# Mutations in a nanobody directed at a bacterial S1 motif domain

The nanobody covers a surface of a bacterial S1 motif domain-containing protein that is made up of strands, short helices and adjoining loops, with charged and nonpolar side chains intermixed. All structures and binding outcomes described here are computational predictions, and none has been measured in an assay.

Target sequence: MKIRRRADQKVDAVVIKYNKHGALASIEEGVAGLVHISEFASEEDLHAKLELGKVYPFVITFFEPKERRMTLKPAA

Starting nanobody sequence: QVQLQESGGGLVQAGGSLRLSCAASGITVSLSRPAWYRQTPGKQRERIAIILGFDRTEYVDSVKGRFTISRDDAKNTMYLQMNSLIPEDTAVYYCNLEQITVPSSREFWGRGTQVTVSS

In silico complex, binder last:
Amino acid sequence: MKIRRRADQKVDAVVIKYNKHGALASIEEGVAGLVHISEFASEEDLHAKLELGKVYPFVITFFEPKERRMTLKPAA
Amino acid sequence: QVQLQESGGGLVQAGGSLRLSCAASGITVSLSRPAWYRQTPGKQRERIAIILGFDRTEYVDSVKGRFTISRDDAKNTMYLQMNSLIPEDTAVYYCNLEQITVPSSREFWGRGTQVTVSS
């Protein structure tokens, strides 16, 4: 691992999966973050705005390095 | 310690304008999901304005075109500009920030500010 991740950092990521909390987006192999459903008006809005397999810009909103947990917010 | 503090409420005549501010500490507005709610006695608190991902704004029909939600990241503050006020806008207004910590979220609320619109 050569790149440190932190809150407020901008990243591009590919949407790989939906779940009950939102969408998972992968920044690179083995590194993904949750785009929480609260960023959308509904599950339908989430699916319409973040399509599986597509790349979008995000901001890291939270990162826990020990657990490799992060959350992402869609960037404008 | 997260604190949200509303200001700018008060008494205004119908047709007038107010700008509500919500200053945040202990939480970063630009990394959160901002919203404004209002509540009249005996009714449920209603979300009236929100900033969603991709900086999209949404409003309930009753305020659309009259109210504008915004934020100022440098001041860590969110706003509600309220124009063309009518007596039906009389309510306690609350700012709300949702912070996502994985995989859950936490909502934070201001104490509320009274807006009273007289005819």

Residues are numbered sequentially along each chain, without an antibody numbering scheme. In the starting model, the binder's CDR1 lies against target Asp8, Thr61 and Lys73, and CDR3 rests on target His36 and Thr71. CDR2 spans target Glu39 to Ala41, Asp45, Lys49, Leu50 and Pro74 to Ala76. Each variant carries one binder mutation, made in the best design so far and compared with it.

## Phe54Ile

Phe54, in CDR2, packs against target Leu50, Pro74 and Ala75 and forms a backbone hydrogen bond with Pro74. With Phe54Ile, the binder is predicted to bind much less tightly, and Phe54 is retained. The variant has no reliable modelled pose. Isoleucine is also nonpolar, so the site probably needs the reach and flat shape of the ring.

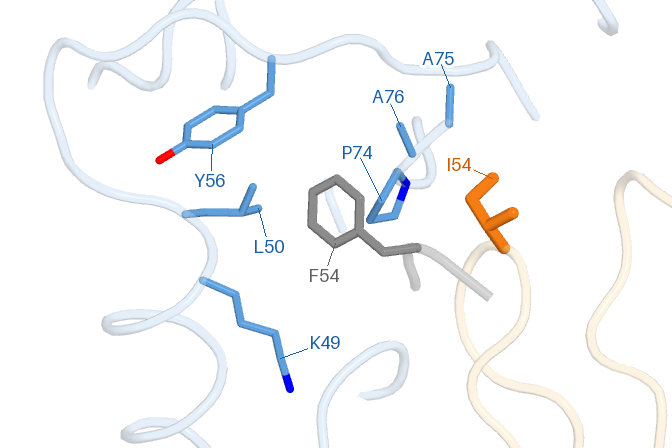
Phe54Ile near target Leu50, Tyr56 and Pro74, with the old side chain in gray, the new one in orange and target residues in blue. Dashes in these pictures mark polar contacts in a single prediction; a bond that most other predictions lack is treated as absent in the text.

## Ile100Val

Ile100, in CDR3, rests on target His36. In silico, the Ile100Val variant's affinity improves, and it becomes the best design so far. Valine keeps the His36 contact, while binder Phe54 gains packing against target Tyr56. The shorter side chain may let the binder settle more closely onto the surface.

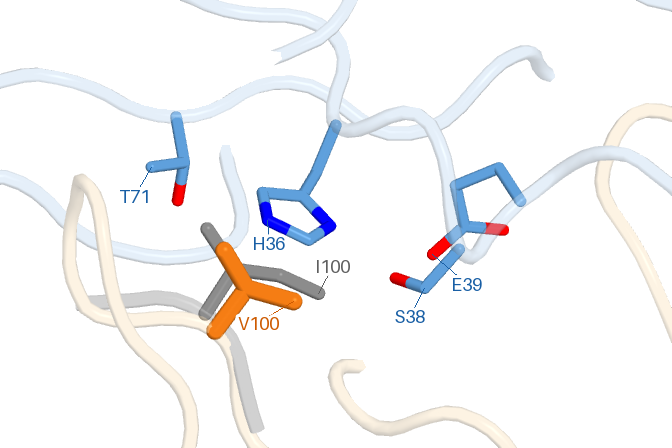
Ile100Val with target His36, Ser38, Glu39 and Thr71.

## Ser30Ala

Ser30, in CDR1, makes a backbone hydrogen bond to target Lys73. For the Ser30Ala variant, the interface is predicted to bind worse, so serine stays. The hydrogen bond persists, leaving the loss unexplained by contacts. The hydroxyl may help to shape or solvate the loop.

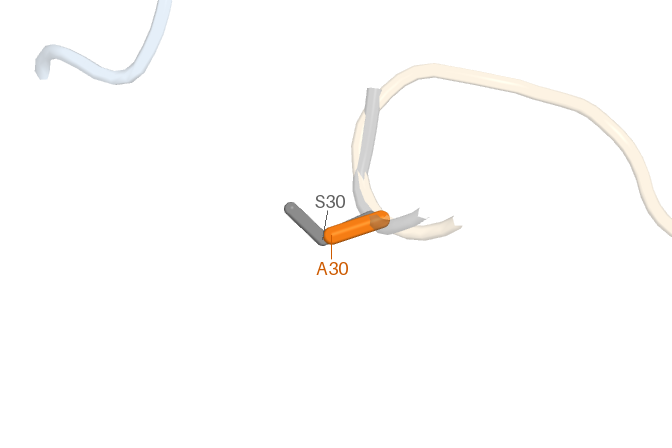
Ser30Ala, with no target residue close enough to be drawn.

## Gly53Glu

Gly53, in CDR2, hydrogen-bonds through its backbone to target Glu39. The Gly53Glu substitution greatly reduces predicted affinity and is discarded. No dependable pose emerges. A side chain here probably crowds the close approach of the backbones, and an acidic one may also repel Glu39.

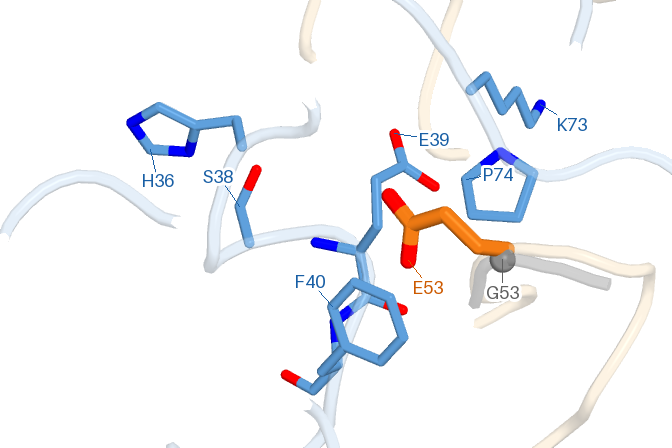
Gly53Glu laid onto the earlier design's pose, with target Glu39, Phe40, Lys73 and Pro74.

## Glu98Ser

Glu98, in CDR3, only grazes target Ser38. The Glu98Ser variant shows better predicted binding, and the mutation is carried forward with Val100. Serine makes no persistent target contact. The gain may therefore come from removing a negative charge close to the interface, in the neighbourhood of target Glu39.

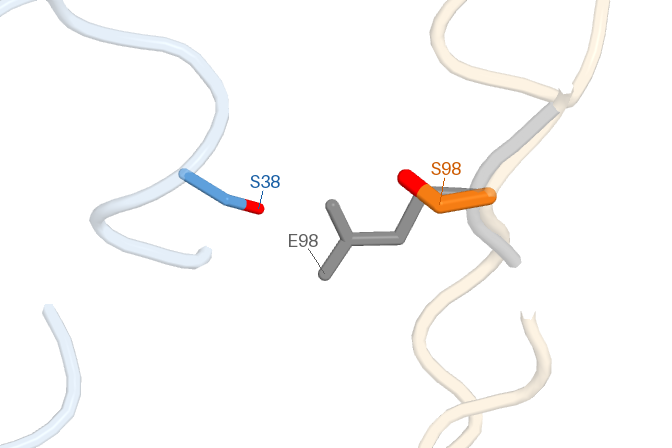
Glu98Ser with target Ser38.

## Ser98Leu

The newly introduced Ser98 has no stable partner on the target. Ser98Leu probably improves binding, according to the prediction, and the design with Leu98 and Val100 becomes the best so far. Leucine just reaches target Ser38, a contact too marginal to explain the result. It may fill space at the edge of the interface without restoring the charge of glutamate.

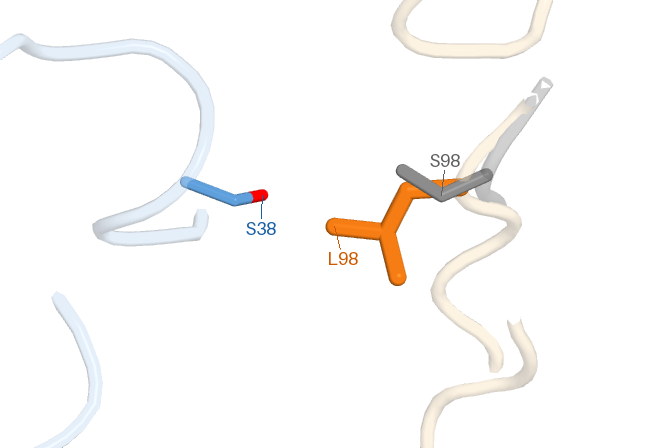
Ser98Leu with target Ser38.

## Val100Met

In the best design so far, Val100 packs on target His36 and makes a backbone hydrogen bond to target Thr71. With Val100Met, the binder appears in the model to bind less tightly, and valine is kept. Methionine preserves both interactions, but binder Val102 shifts from target Leu34 and Thr71 to Arg69. Since isoleucine also fares worse than valine, extra length here probably disturbs the seating of CDR3.

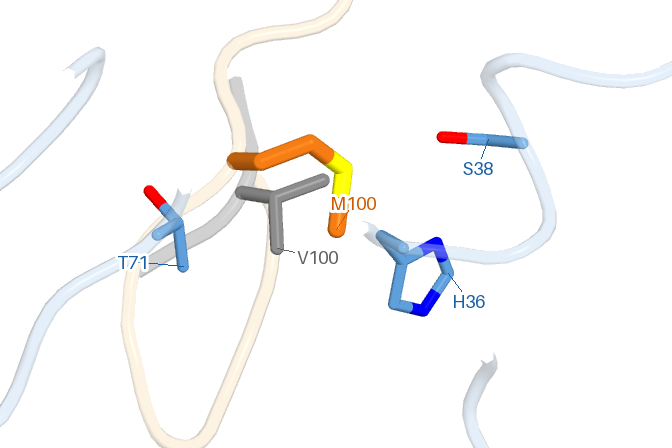
Val100Met with target His36, Ser38 and Thr71.

## Pro103Ile

Pro103, in CDR3, brushes target Arg69. In silico, the Pro103Ile variant's affinity is on par with the best design so far, and proline remains. Isoleucine makes similarly light contact. Binder Val102 gains packing on target Arg69 and Met70 but loses its Leu34 contact and its backbone hydrogen bond to Arg69, changes that may offset one another.

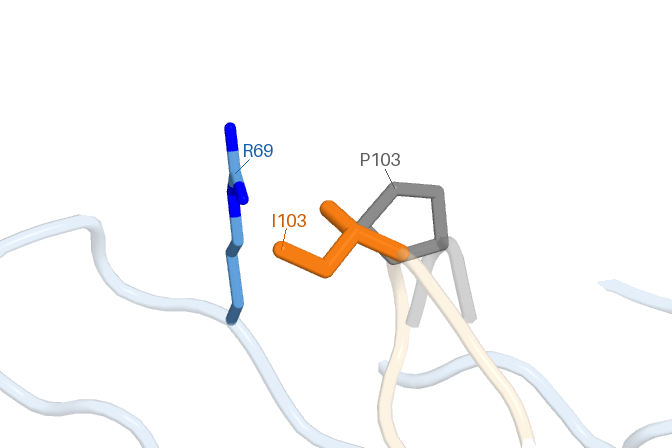
Pro103Ile with target Arg69.

## Arg56Lys

Arg56, in CDR2, forms a salt bridge with target Asp45 and a hydrogen bond to the backbone of Glu39. It also packs against target Lys49 despite their like charges. For the Arg56Lys variant, the modelled interface binds worse, and arginine is retained.

Lysine loses the salt bridge and hydrogen bond and only skims Lys49. Elsewhere, binder Arg33 gains packing on target Ser38, while Phe54 loses contact with target Tyr56. Positive charge alone seems insufficient, probably because bridging Asp45 and Glu39 takes the longer reach and multiple hydrogen-bond donors of arginine.

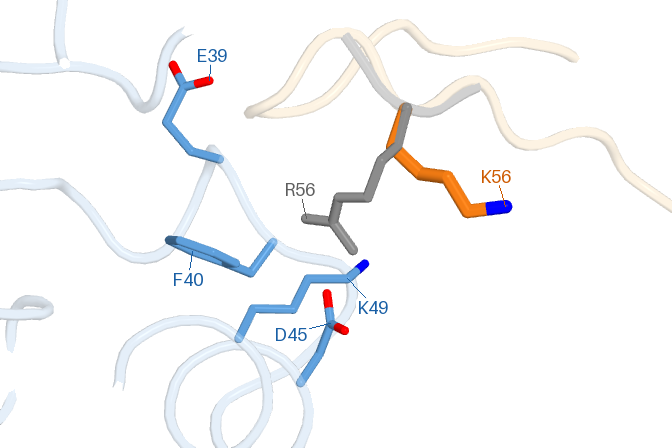
Arg56Lys with target Glu39, Phe40, Asp45 and Lys49.

## Gly53Ile

Gly53 holds the CDR2 backbone against target Glu39 through hydrogen bonding. The Gly53Ile substitution sharply reduces computed affinity, so glycine stays. The variant cannot be placed on the target with confidence. Because an uncharged residue, like glutamate, is poorly tolerated, the likely cause is lack of room or a loop conformation that depends on glycine.

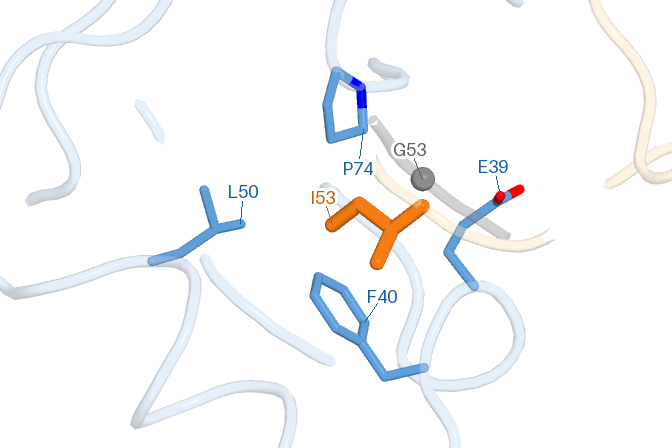
Gly53Ile with target Glu39, Phe40, Leu50 and Pro74.

## Val102Asn

Val102, in CDR3, packs on target Leu34 and Thr71 and makes a backbone hydrogen bond to Arg69. The Val102Asn variant shows essentially unchanged predicted binding and is not adopted. Asparagine keeps the Leu34 and Arg69 interactions and trades the Thr71 packing for a hydrogen bond to the backbone of target Met70. Binder Phe54 also loses its contact with target Tyr56. The new polar bond may compensate for the lost packing.

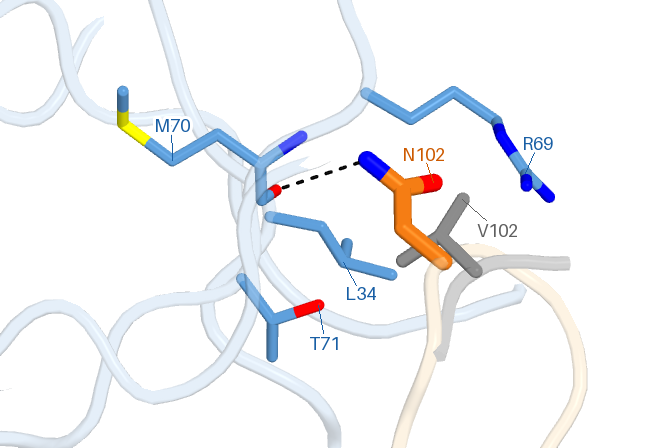
Val102Asn with target Leu34, Arg69, Met70 and Thr71.

## Ser30Thr

Ser30 meets the target through its backbone hydrogen bond to Lys73. Ser30Thr probably makes no difference to modelled binding, and serine is kept. Threonine forms the same bond. Set beside the alanine variant, this suggests that a hydroxyl is useful here, although it has no evident partner on the target.

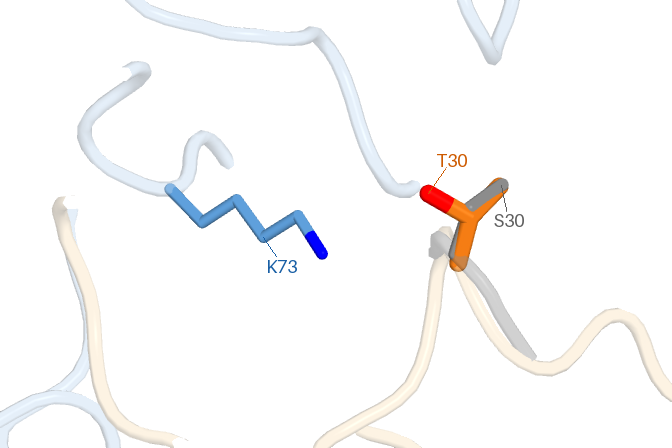
Ser30Thr with target Lys73.

## Leu31Asn

Leu31, in CDR1, lies against target Asp8 and Thr61. With Leu31Asn, the binder is expected to bind less tightly, and leucine remains. Asparagine still packs on Thr61 and now hydrogen-bonds to Asp8. That bond must compete with water and probably does not repay the loss of leucine's nonpolar surface.

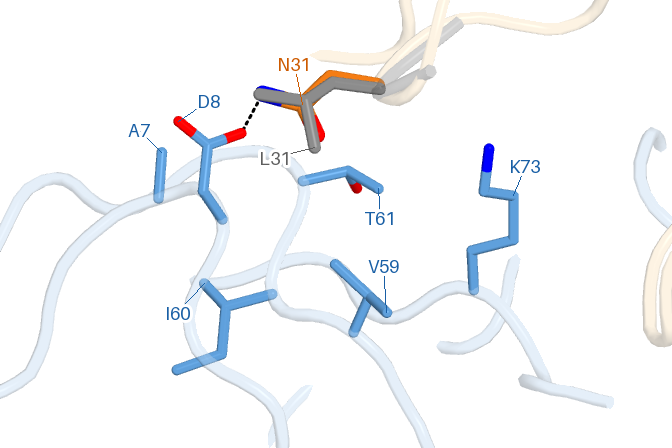
Leu31Asn with target Asp8, Val59, Thr61 and Lys73.

## Pro103Val

Pro103 lies at the fringe of the interface, in light contact with target Arg69. In silico, the Pro103Val variant's affinity matches that of the best design so far, which is left unchanged. Valine likewise only grazes Arg69, and binder Val102 rearranges just as it does with Pro103Ile. Proline thus seems to influence how its neighbour sits, with little net effect.

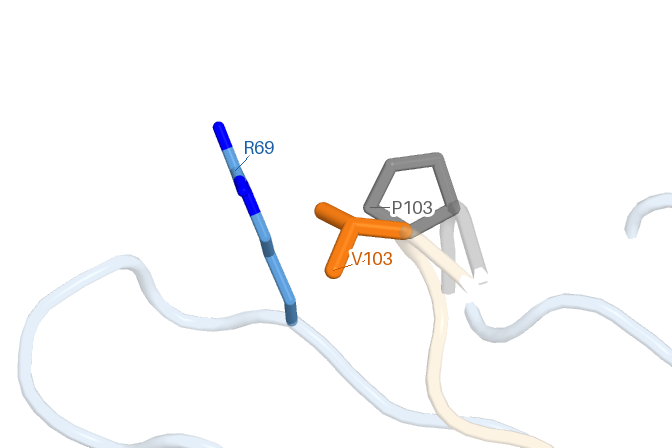
Pro103Val with target Arg69.

## Arg33Tyr

Arg33, in CDR1, makes only glancing contact with target Ser38 and Glu39. For the Arg33Tyr variant, the interface is predicted to bind far worse, and the mutation is dropped. No trustworthy pose is obtained, and the sparse original contacts do not explain so large an effect. Arginine may offset the charge of Glu39, or the rigid ring may not fit between the proteins.

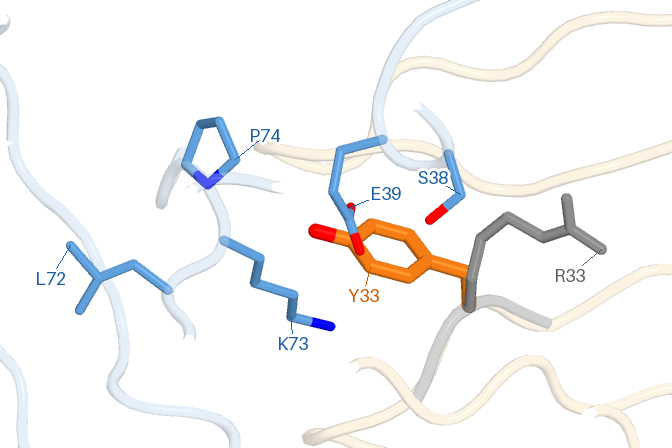
Arg33Tyr laid onto the earlier design's pose, with target Ser38, Glu39, Lys73 and Pro74.

## Phe54Asp

In the best design so far, Phe54 packs against target Leu50, Tyr56 and Pro74 and shares a backbone hydrogen bond with Pro74. The Phe54Asp substitution severely reduces predicted affinity, so phenylalanine stays. Aspartate retains only the packing on Pro74, and binder Arg56 loses its hydrogen bond to target Glu39. Together with Phe54Ile, this suggests that the hydrophobic site needs a large ring, which may also steady the rest of CDR2.

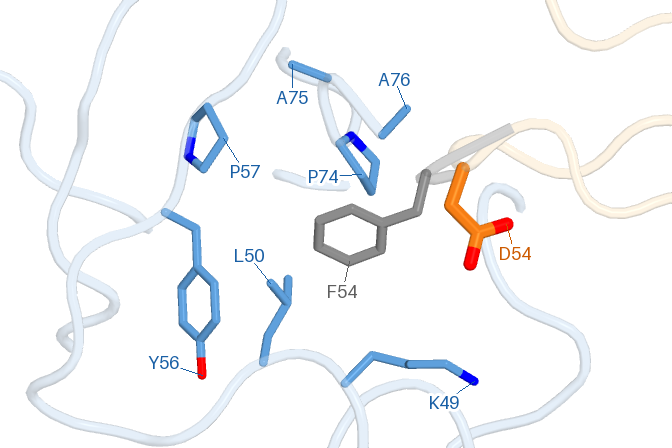
Phe54Asp with target Lys49, Leu50, Tyr56 and Pro74.

## Glu58Ala

Glu58, in CDR2, lightly touches target Ala41. The Glu58Ala variant shows about the same computed binding and is not carried forward. Alanine has no lasting target contact, which suggests that this peripheral side chain contributes little.

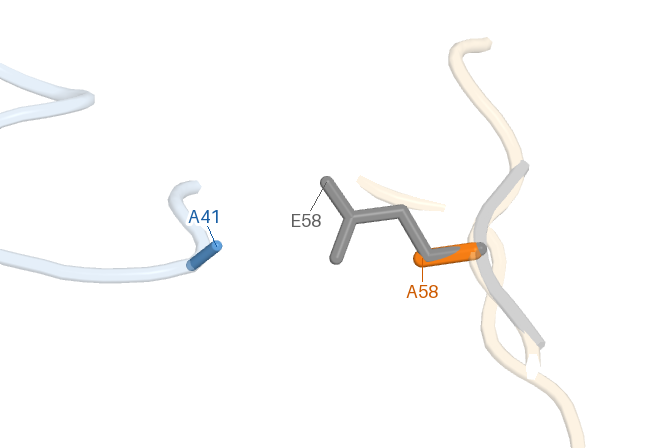
Glu58Ala with target Ala41.

## Arg56Tyr

Binder Arg56 links target Asp45 and the Glu39 backbone while lying along Lys49. Arg56Tyr probably impairs binding severely, as judged by the prediction, and arginine is kept. The model finds no convincing pose. Tyrosine cannot form the salt bridge and is bulkier and less flexible, which may explain a heavier loss than with lysine.

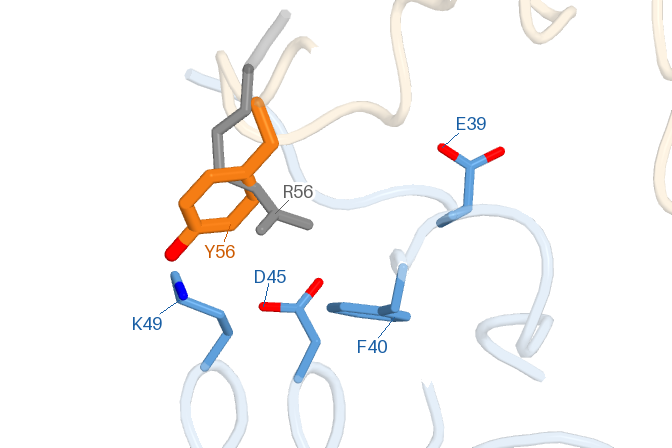
Arg56Tyr laid onto the earlier design's pose, with target Glu39, Phe40, Asp45 and Lys49.

## Final design

The best design overall differs from the start by Glu98Leu, reached by way of serine, and Ile100Val. It is predicted to bind far better than the starting nanobody, and its interface is modelled with confidence. CDR1 and CDR2 keep nearly all their original contacts, while CDR3 engages more of the target. Binder Val100 makes a backbone hydrogen bond to target Thr71, Thr101 packs on target Phe62, and both Thr101 and Val102 make backbone hydrogen bonds to target Arg69.

Final nanobody sequence: QVQLQESGGGLVQAGGSLRLSCAASGITVSLSRPAWYRQTPGKQRERIAIILGFDRTEYVDSVKGRFTISRDDAKNTMYLQMNSLIPEDTAVYYCNLLQVTVPSSREFWGRGTQVTVSS

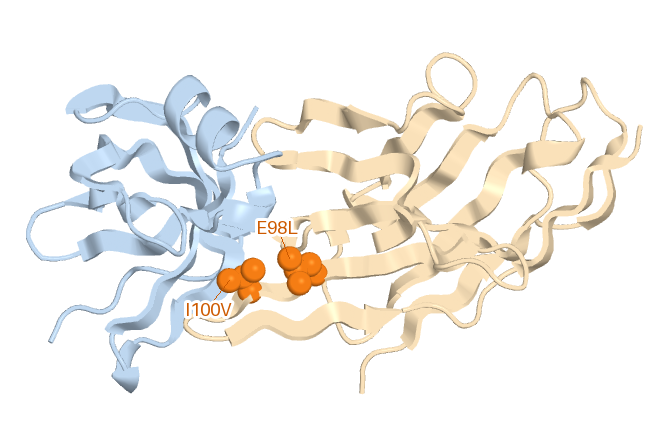
The whole final complex, with the target in pale blue, the binder in pale orange and the side chains that differ from the start as orange spheres.

## What the predictions favor for this target

The predictions favor an interface anchored by CDR2. Binder Gly53 allows backbone bonding to target Glu39, the ring of Phe54 covers target Leu50, Tyr56 and Pro74, and Arg56 bridges target Asp45 and Glu39. Bulk at position 53, a smaller nonaromatic residue at 54, and lysine or tyrosine at 56 all lower predicted affinity.

In CDR1, the models prefer a small hydroxyl-bearing residue at position 30 and nonpolar leucine over asparagine at 31. Arginine at 33 is strongly preferred to tyrosine despite its light contacts.

In CDR3, they favor a compact valine at position 100 against target His36 and an uncharged residue at 98, with leucine the best of those tried. Longer side chains at 100 and glutamate at 98 are best avoided. Binder positions 58, 102 and 103 tolerate the substitutions tested, with no predicted gain.